Client: The target is large ribosomal subunit protein uL16c from Cyanidium caldarium: MLSPKKTKYRKFHRGRLKGHATKGSALAFGRYGIQALTSSWITSRQIESVRRVIVRHLKRGGKLWIRIFPDKAVTAKPLETRMGSGKGSPEHWIAVVKSGHILFEIDGVSLELAKEAVKLAIYKLPIKCKFLSNDEFAKD

The starting design is a 90-residue minibinder: GDTLEELLDEIEEAVKNRDAEEFKKVRVKFIKFLRKMYFKVSSGEIQDILWEFFYDVLQGFSENLDDKSVEFILKKISEFREKVEEQFNQ

Co-folded model of the target and the binder:
Amino acid sequence: MLSPKKTKYRKFHRGRLKGHATKGSALAFGRYGIQALTSSWITSRQIESVRRVIVRHLKRGGKLWIRIFPDKAVTAKPLETRMGSGKGSPEHWIAVVKSGHILFEIDGVSLELAKEAVKLAIYKLPIKCKFLSNDEFAKD
Amino acid sequence: GDTLEELLDEIEEAVKNRDAEEFKKVRVKFIKFLRKMYFKVSSGEIQDILWEFFYDVLQGFSENLDDKSVEFILKKISEFREKVEEQFNQ
Repeated sequence: MLSPKKTKYRKFHRGRLKGHATKGSALAFGRYGIQALTSSWITSRQIESVRRVIVRHLKRGGKLWIRIFPDKAVTAKPLETRMGSGKGSPEHWIAVVKSGHILFEIDGVSLELAKEAVKLAIYKLPIKCKFLSNDEFAKD
Repeated sequence: GDTLEELLDEIEEAVKNRDAEEFKKVRVKFIKFLRKMYFKVSSGEIQDILWEFFYDVLQGFSENLDDKSVEFILKKISEFREKVEEQFNQ
């Protein structure tokens, strides 16, 4: 179910050929984040599941930014039921995610707590992700 | 484009009239508006308010706007207006 055909996404750019240099690939708000390593559709339910896991793991004072918004509607109904009800009502919404994009940002907590929260959050996502930290450079 | 208050008024009208087709149309306009607003704001608190309204009210669709659904949606709209007013008028 999480691996639909990608017929519309074979042409990834609307006049922009260098997707890696686009905005959304670096931390903008928090000290920590979750970066996509692969491209896919992420559903609103998956985003909410991540939000709940992270918010539950953050102490009072932690902050979360969701850098993606699921603005594309996907019709979930079989063709047969489309004739009888709802006239093609969307059942879920998705965000198109490109490799390199930052999906979530976290601040207001320790590095250790942020790593734990991200570890749990990544299990809720259908793609490979990595943890980002601005603090990595502090050891140079 | 439409203001947030205009969109809220439109969606309230559709819900009160139990007009599922109009609700669906306004919802699409509202989601486009929320996306623009969401990417303009830098506050995690404001983003969370917008996300919750999207998730609780706008993303879902009920082909039947029965009494319970109408009551729930109208309550959520009222709460959303309060939260937005608090964030922008503090």

How does it sit?

Consultant: All structures and outcomes here are computed predictions, not assay measurements. The binder uses its second and third helices. Its Y38, F39 and F54 gather around target F69, while its W51 lies against target S44, I47, E48, R51, I66 and P70. Salt bridges join binder R35 to target D71, and binder D48 and E52 to target R51.

Client: Binder Q47 grazes target W65 and I66, E52 pairs with target R51, and F54 rests on target F69, P70 and W93. Any binding penalty from Q47S, E52K and F54W?

Consultant: Yes, a large predicted penalty, so the start remains the current lead. No reliable pose emerges, leaving no contacts to explain the loss.

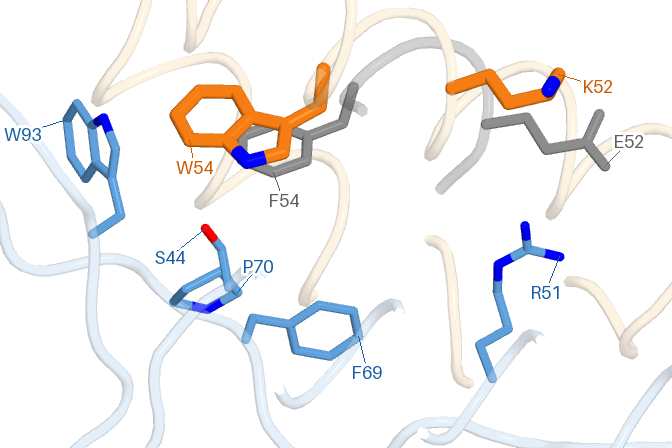
F54W and E52K, old side chains gray and new ones orange, with target R51, F69, P70 and W93 in blue. In every panel, a dashed line is a polar contact in that particular model; the text goes by what most predictions agree on, which may be fewer bonds.

Client: Binder R35 pairs with target D71, W51 hydrogen-bonds to target E48, and F54 touches target F69. Gain, loss or no change from R35I, W51Y and F54M?

Consultant: A predicted loss. The binder cannot be placed with confidence, though removing a salt bridge while shrinking two aromatics could plausibly cost it grip.

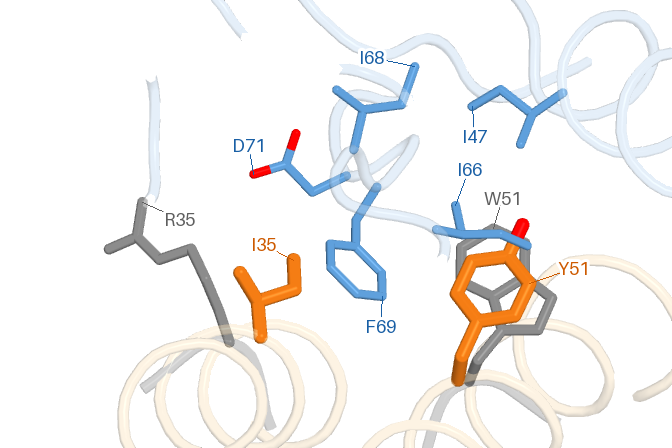
W51Y and R35I near target I47, I66, F69 and D71, with the old binder overlaid on the new pose.

Client: Binder G44 skims target L64 and W65, while F61 and E63 make no lasting contact. Is binding diminished with G44S, F61Q and E63A?

Consultant: No, it is predicted to be greatly enhanced, and this becomes the current lead. Binder S44 settles against target W65. Serine may also steady the helix, but the loop substitutions could share the credit.

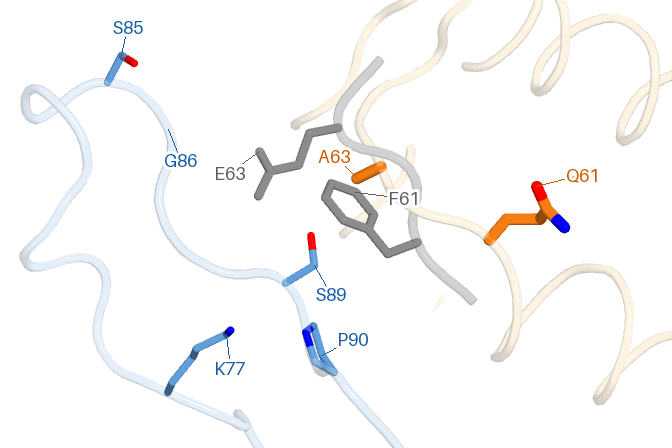
E63A and F61Q, with target K77, S85, G86, S89 and P90.

Client: Binder I31 touches target D71 and W93, E52 pairs with target R51, and Q59 hydrogen-bonds to target S44. What is the net effect of I31T, E52K and Q59A?

Consultant: A net gain in predicted binding, and all three carry forward. Binder T31 keeps the same neighbours, A59 touches target W93 but loses the hydrogen bond, and K52 faces the like charge of target R51. These contacts do not readily explain the gain.

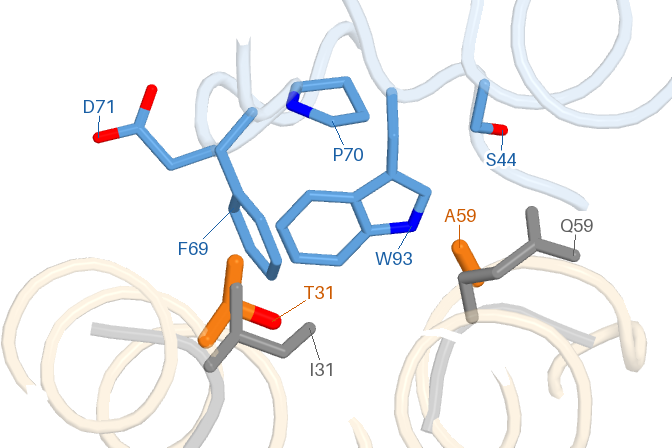
I31T and Q59A beside target S44, D71 and W93.

Client: Binder Y38 hydrogen-bonds to the target I66 backbone, F54 meets target F69, P70 and W93, and Q87 has no regular partner. Is the Y38H, F54Y, Q87H design tighter or looser than the current lead?

Consultant: Neither; predicted affinity is about level, so the lead stays. Binder H38 keeps the backbone bond, and Y54 trades contact with target W93 for a bond to the target P70 backbone. Both rings seem adequate replacements.

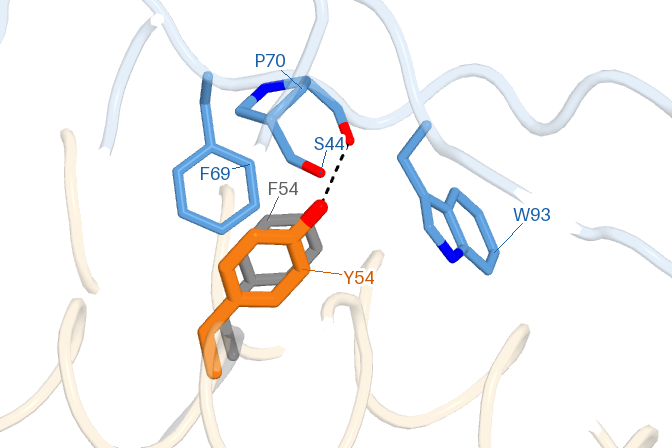
F54Y among target S44, F69, P70 and W93.

Client: Binder T31 touches target D71 and W93, Y38 bonds to target I66, and Y55 lies along target S44, R45 and E48. Would a design with T31V, Y38F and Y55F be preferred?

Consultant: No, the current lead probably binds better in the predictions. Each substitution removes a hydroxyl. Packing survives, but binder F38 cannot make the backbone bond, which may contribute.

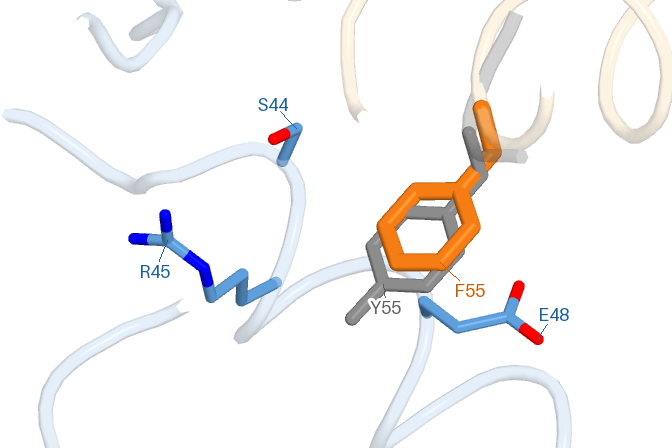
Y55F beside target S44, R45 and E48.

Client: Binder S44 rests on target W65, while L58 grazes target W93 and A59 sits against it. Any penalty from S44V, L58Q and A59F?

Consultant: Yes, a large one is predicted. Binder V44 and F59 keep those partners and Q58 bonds to target S44, but binder S42 loses its hold on target F29 and W65. Added bulk at 44 or 59 may disturb the seating.

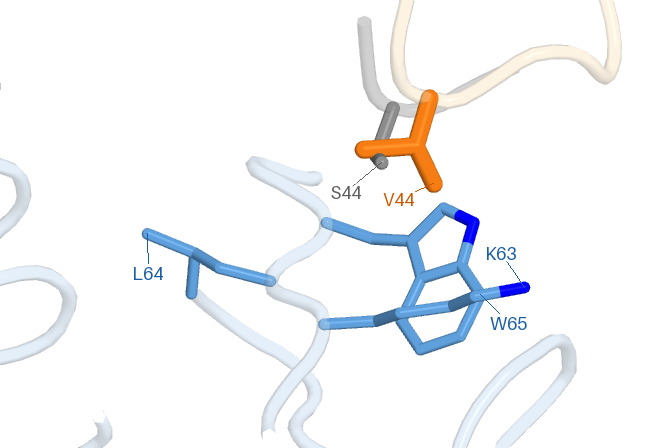
S44V beside target K63, L64 and W65.

Client: Binder S42 touches target F29 and bonds through its backbone to target W65; binder I46 and Q87 have no steady partners. Gain, loss or no change from S42T, I46Q and Q87H?

Consultant: A slight predicted gain, making this the current lead. Binder T42 keeps both contacts, and S44 gains a hydrogen bond to the target L64 backbone. That may help, though no single substitution can be credited.

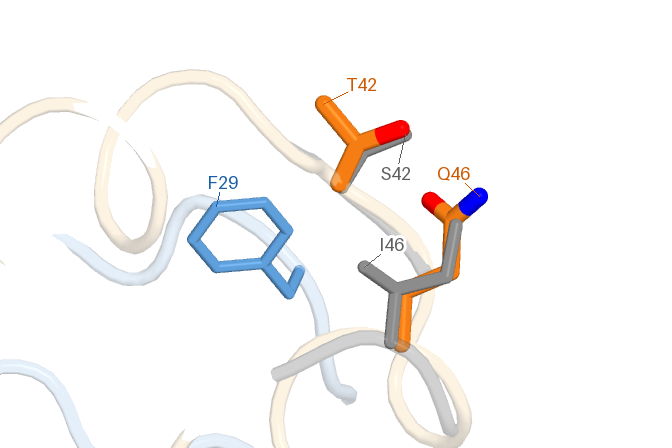
S42T and I46Q, with target F29.

Client: Binder T31 meets target D71 and W93, T42 meets target F29, and A63 has no lasting contact. Is binding diminished with T31I, T42L and A63S?

Consultant: Yes, slightly, as modelled. Binder L42 also reaches target H13, but S44 loses its bond to target L64, and L34 and W51 leave target F69. Those losses may outweigh the extra reach.

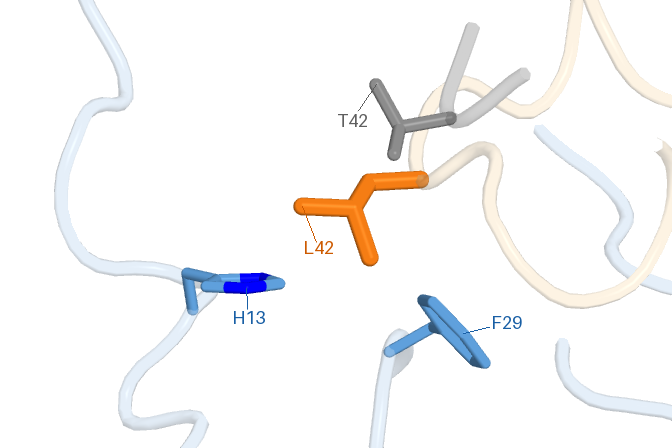
T42L with target H13 and F29.

Client: Binder R27 brushes target W93, K52 sits near target R51, and Q61 has no steady partner. What is the net effect of R27L, K52W and Q61W?

Consultant: A net loss in predicted binding. Binder L27 and W61 both meet target W93, while W52 finds no partner. Binder A59 loses target W93 and D48 loses its salt bridge to target R51, so the new packing may merely displace useful contacts.

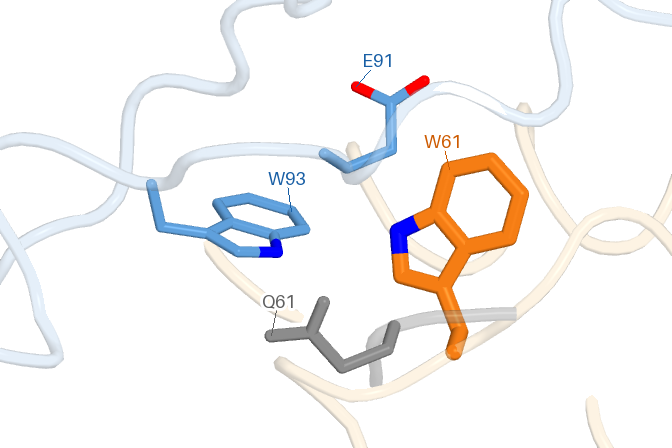
Q61W near target E91 and W93, with the old binder overlaid on the new pose.

Client: Binder T31 touches target D71 and W93, while S44 and Q47 bond to the target backbone at L64 and I66. Is the T31W, S44V, Q47Y design tighter or looser?

Consultant: Far looser, by prediction. No dependable pose results. All three side chains grow, so crowding is possible, but unconfirmed.

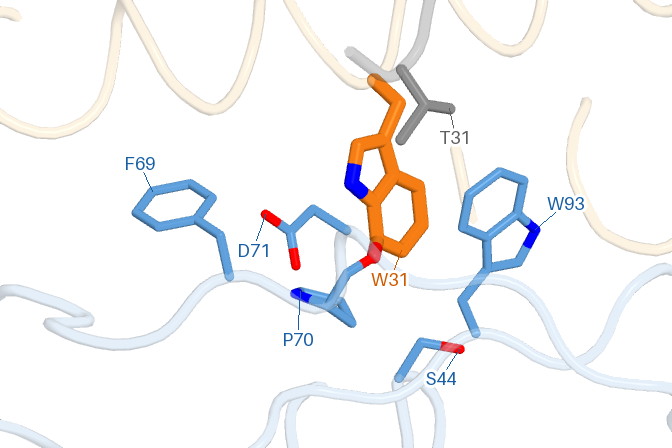
T31W with target F69, P70, D71 and W93.

Client: Binder R35 pairs with target D71, Y38 bonds to target I66, and Y55 touches target S44 and E48. Would R35H, Y38W and Y55T be preferred over the current lead?

Consultant: No; neither design is predicted to bind better. Binder H35 hydrogen-bonds to target D71, and W38 to the target backbone at I66 and I68, while T55 only grazes target E48. Gains and losses may cancel.

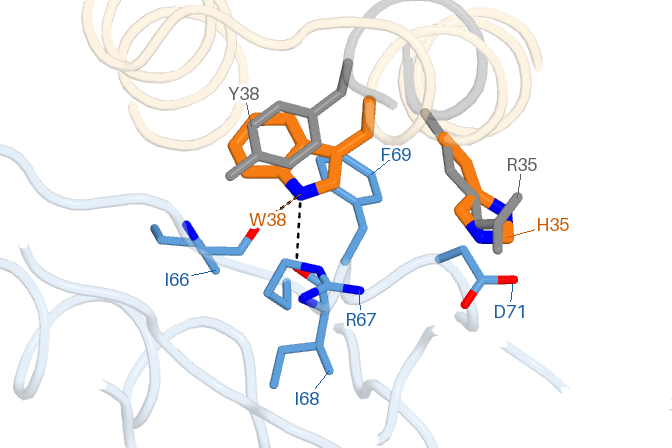
Y38W and R35H beside target I66, I68, F69 and D71.

Client: Binder Q47 bonds to target I66, F54 meets target F69, P70 and W93, and Y55 meets target S44 and E48. Any penalty from Q47K, F54A and Y55M?

Consultant: Yes, a heavy predicted penalty. The binder shifts: K47 lacks the backbone bond, A54 keeps only target F69, and T42 releases target F29 and W65. Binder M55 adds target P70, apparently too little to compensate.

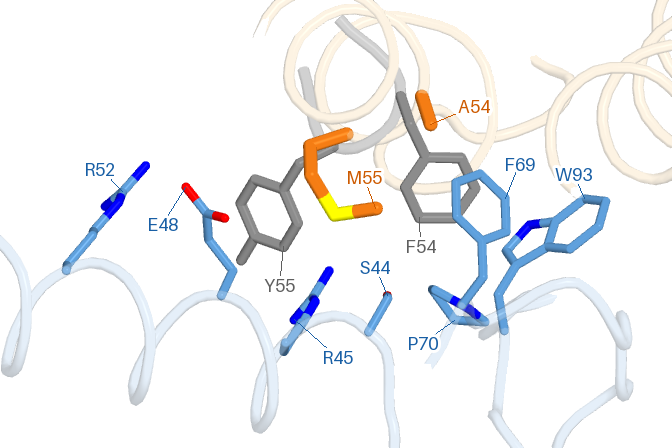
Y55M and F54A with target S44, E48, F69, P70 and W93.

Client: Binder R35 pairs with target D71, Y38 bonds to target I66, and T42 rests on target F29. Gain, loss or no change from R35S, Y38F and T42M?

Consultant: Essentially no predicted change, so the lead stays. Binder S35 hydrogen-bonds to target D71, F38 keeps its packing without the bond, and M42 reaches target M1 through P4. The salt bridge and tyrosine hydroxyl seem dispensable here, perhaps offset by the new contacts.

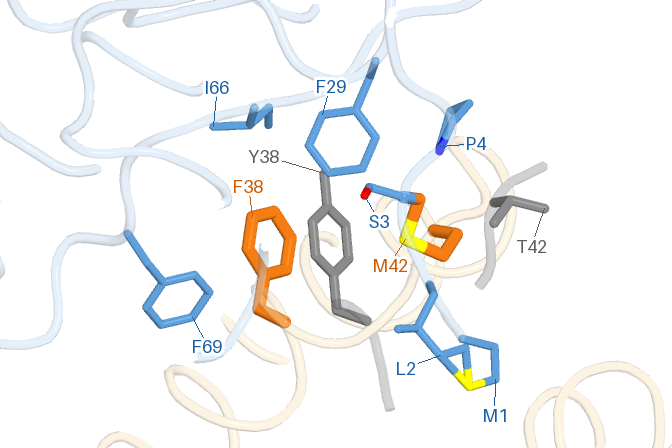
T42M and Y38F with target M1 through P4, F29, I66 and F69.

Client: Binder T31 touches target D71 and W93, S44 touches target K63 and W65 and bonds to L64, and binder A63 lacks a steady partner. Is binding diminished with T31I, S44P and A63L?

Consultant: No, predicted binding is about the same, and the lead stays. Binder I31 and P44 keep the packing, though P44 lacks the bond. Proline may fit because this position begins a helix.

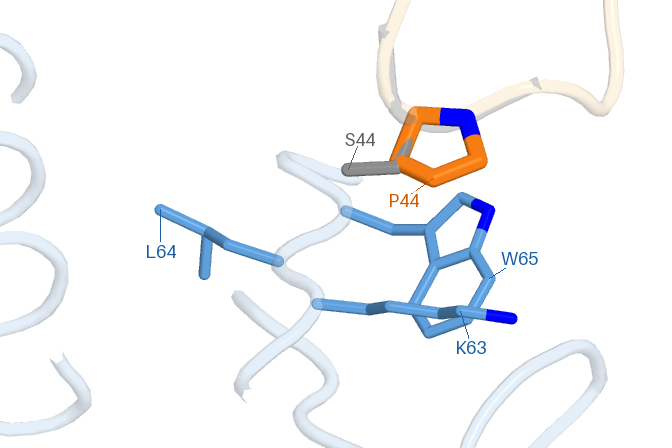
S44P beside target K63, L64 and W65.

Client: Binder F39 covers target R67, I68 and F69, W51 spans the target's helix and its I66, F69 and P70, and binder A59 touches target W93. What is the net effect of F39L, W51F and A59W?

Consultant: A large net loss in predicted binding. The pose moves, binder L39 loses steady contact, and F51 no longer reaches target E48, F69 or P70. Binder W59 gains contacts, but these seemingly cannot replace the larger side chains at 39 and 51.

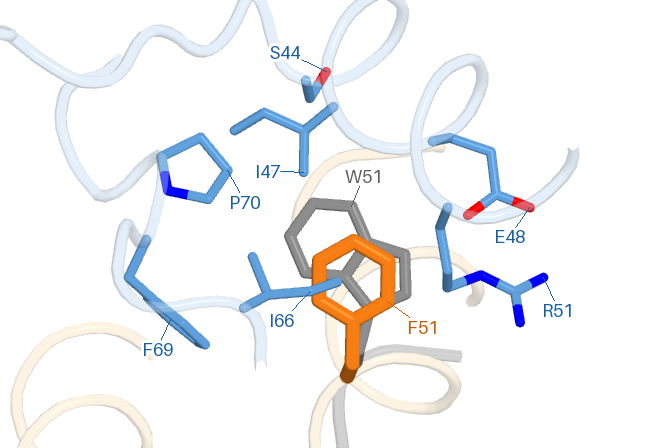
W51F with target I47, E48, R51, I66, F69 and P70.

Client: Binder R27 brushes target W93, T31 meets target D71 and W93, and F39 covers target R67 through F69. Is the R27F, T31L, F39I design tighter or looser?

Consultant: It is expected to be much looser. Without a trustworthy pose the cause is unclear, though losing the ring at binder 39 again accompanies a large drop.

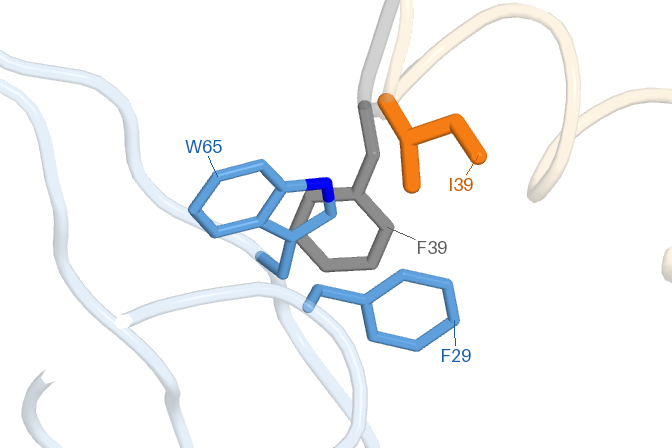
F39I with target F29 and W65, the old binder overlaid on the new pose.

Client: Binder K24 skims target K87 and E91, Y38 lies on target I66 and F69, and Y55 on target S44 and E48. Would K24R, Y38I and Y55N be preferred?

Consultant: No, the current lead is predicted to bind far better. In a shifted pose, binder R24 pairs with target E91 but nears target K87, I38 lacks the backbone bond, and N55 scarcely reaches target E48. Since phenylalanine at 38 can be tolerated, losing the ring may matter more than losing the bond.

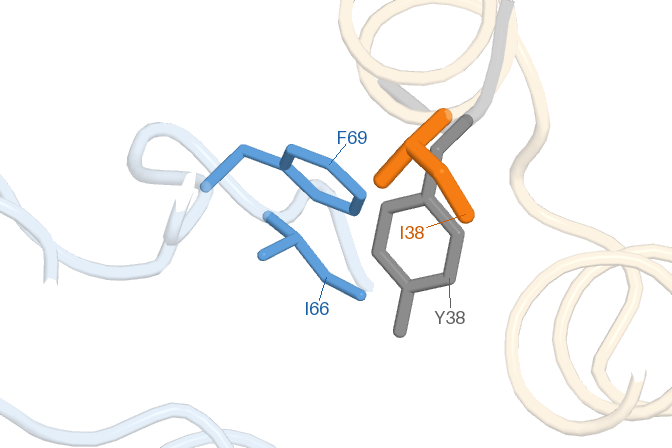
Y38I near target I66 and F69, with the old binder overlaid on the new pose.

Client: Binder S44 bonds to target L64, F54 meets target F69, P70 and W93, and binder D66 has no lasting contact. Any penalty from S44D, F54A and D66N?

Consultant: Probably, according to the predictions. Binder D44 touches target K63 and W65 without the bond, and A54 keeps only target F69. Either loss could contribute.

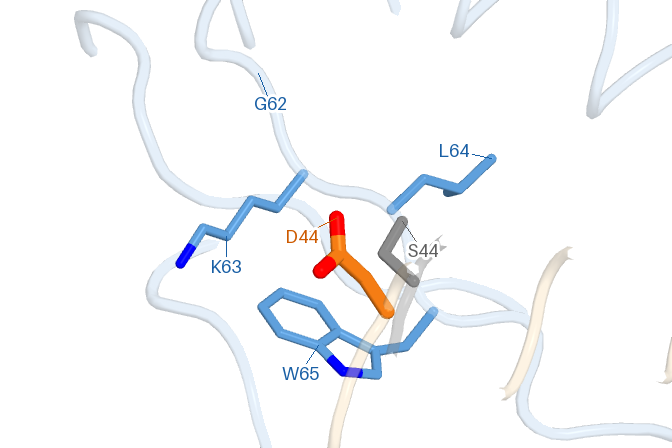
S44D with target G62, K63, L64 and W65.

Client: Which design ranks best overall?

Consultant: The one carrying I31T, S42T, G44S, I46Q, E52K, Q59A, F61Q, E63A and Q87H. It has a confidently modelled interface and is predicted to bind far better than the start: GDTLEELLDEIEEAVKNRDAEEFKKVRVKFTKFLRKMYFKVTSSEQQDILWKFFYDVLAGQSANLDDKSVEFILKKISEFREKVEEHFNQ

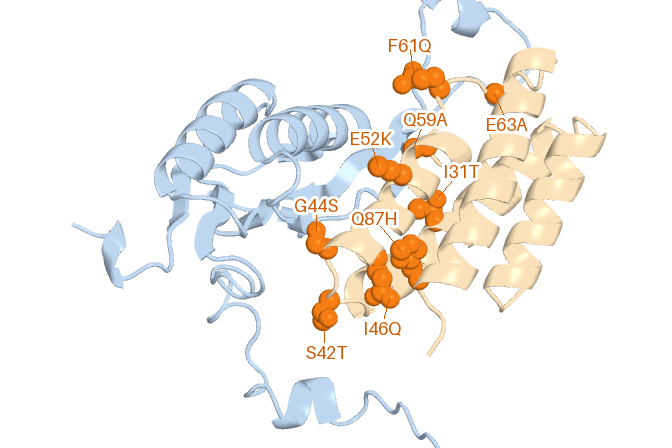
The final complex, target pale blue and binder pale orange, with side chains that differ from the start as orange spheres.

Client: What does this target want from a binder?

Consultant: The substitutions come in groups, so preferences at single positions are inferences. The predictions favor an aromatic core around target I66, F69 and P70: binder F39, W51, a ring at 38, and phenylalanine or tyrosine at 54. Around that core they favor a hydrogen-bond donor at binder 35 for target D71, threonine at 42 against target F29, and serine at 44 beside target W65, with proline tolerated. The best design also keeps binder Q47 bonded to the target backbone and D48 paired with target R51.

Near target W93, they favor compact binder residues such as T31 and A59. They disfavor large aromatics at those two positions, valine at 44, and replacing the core rings with aliphatic side chains. Extra contacts at the rim are not expected to make up for a disturbed core.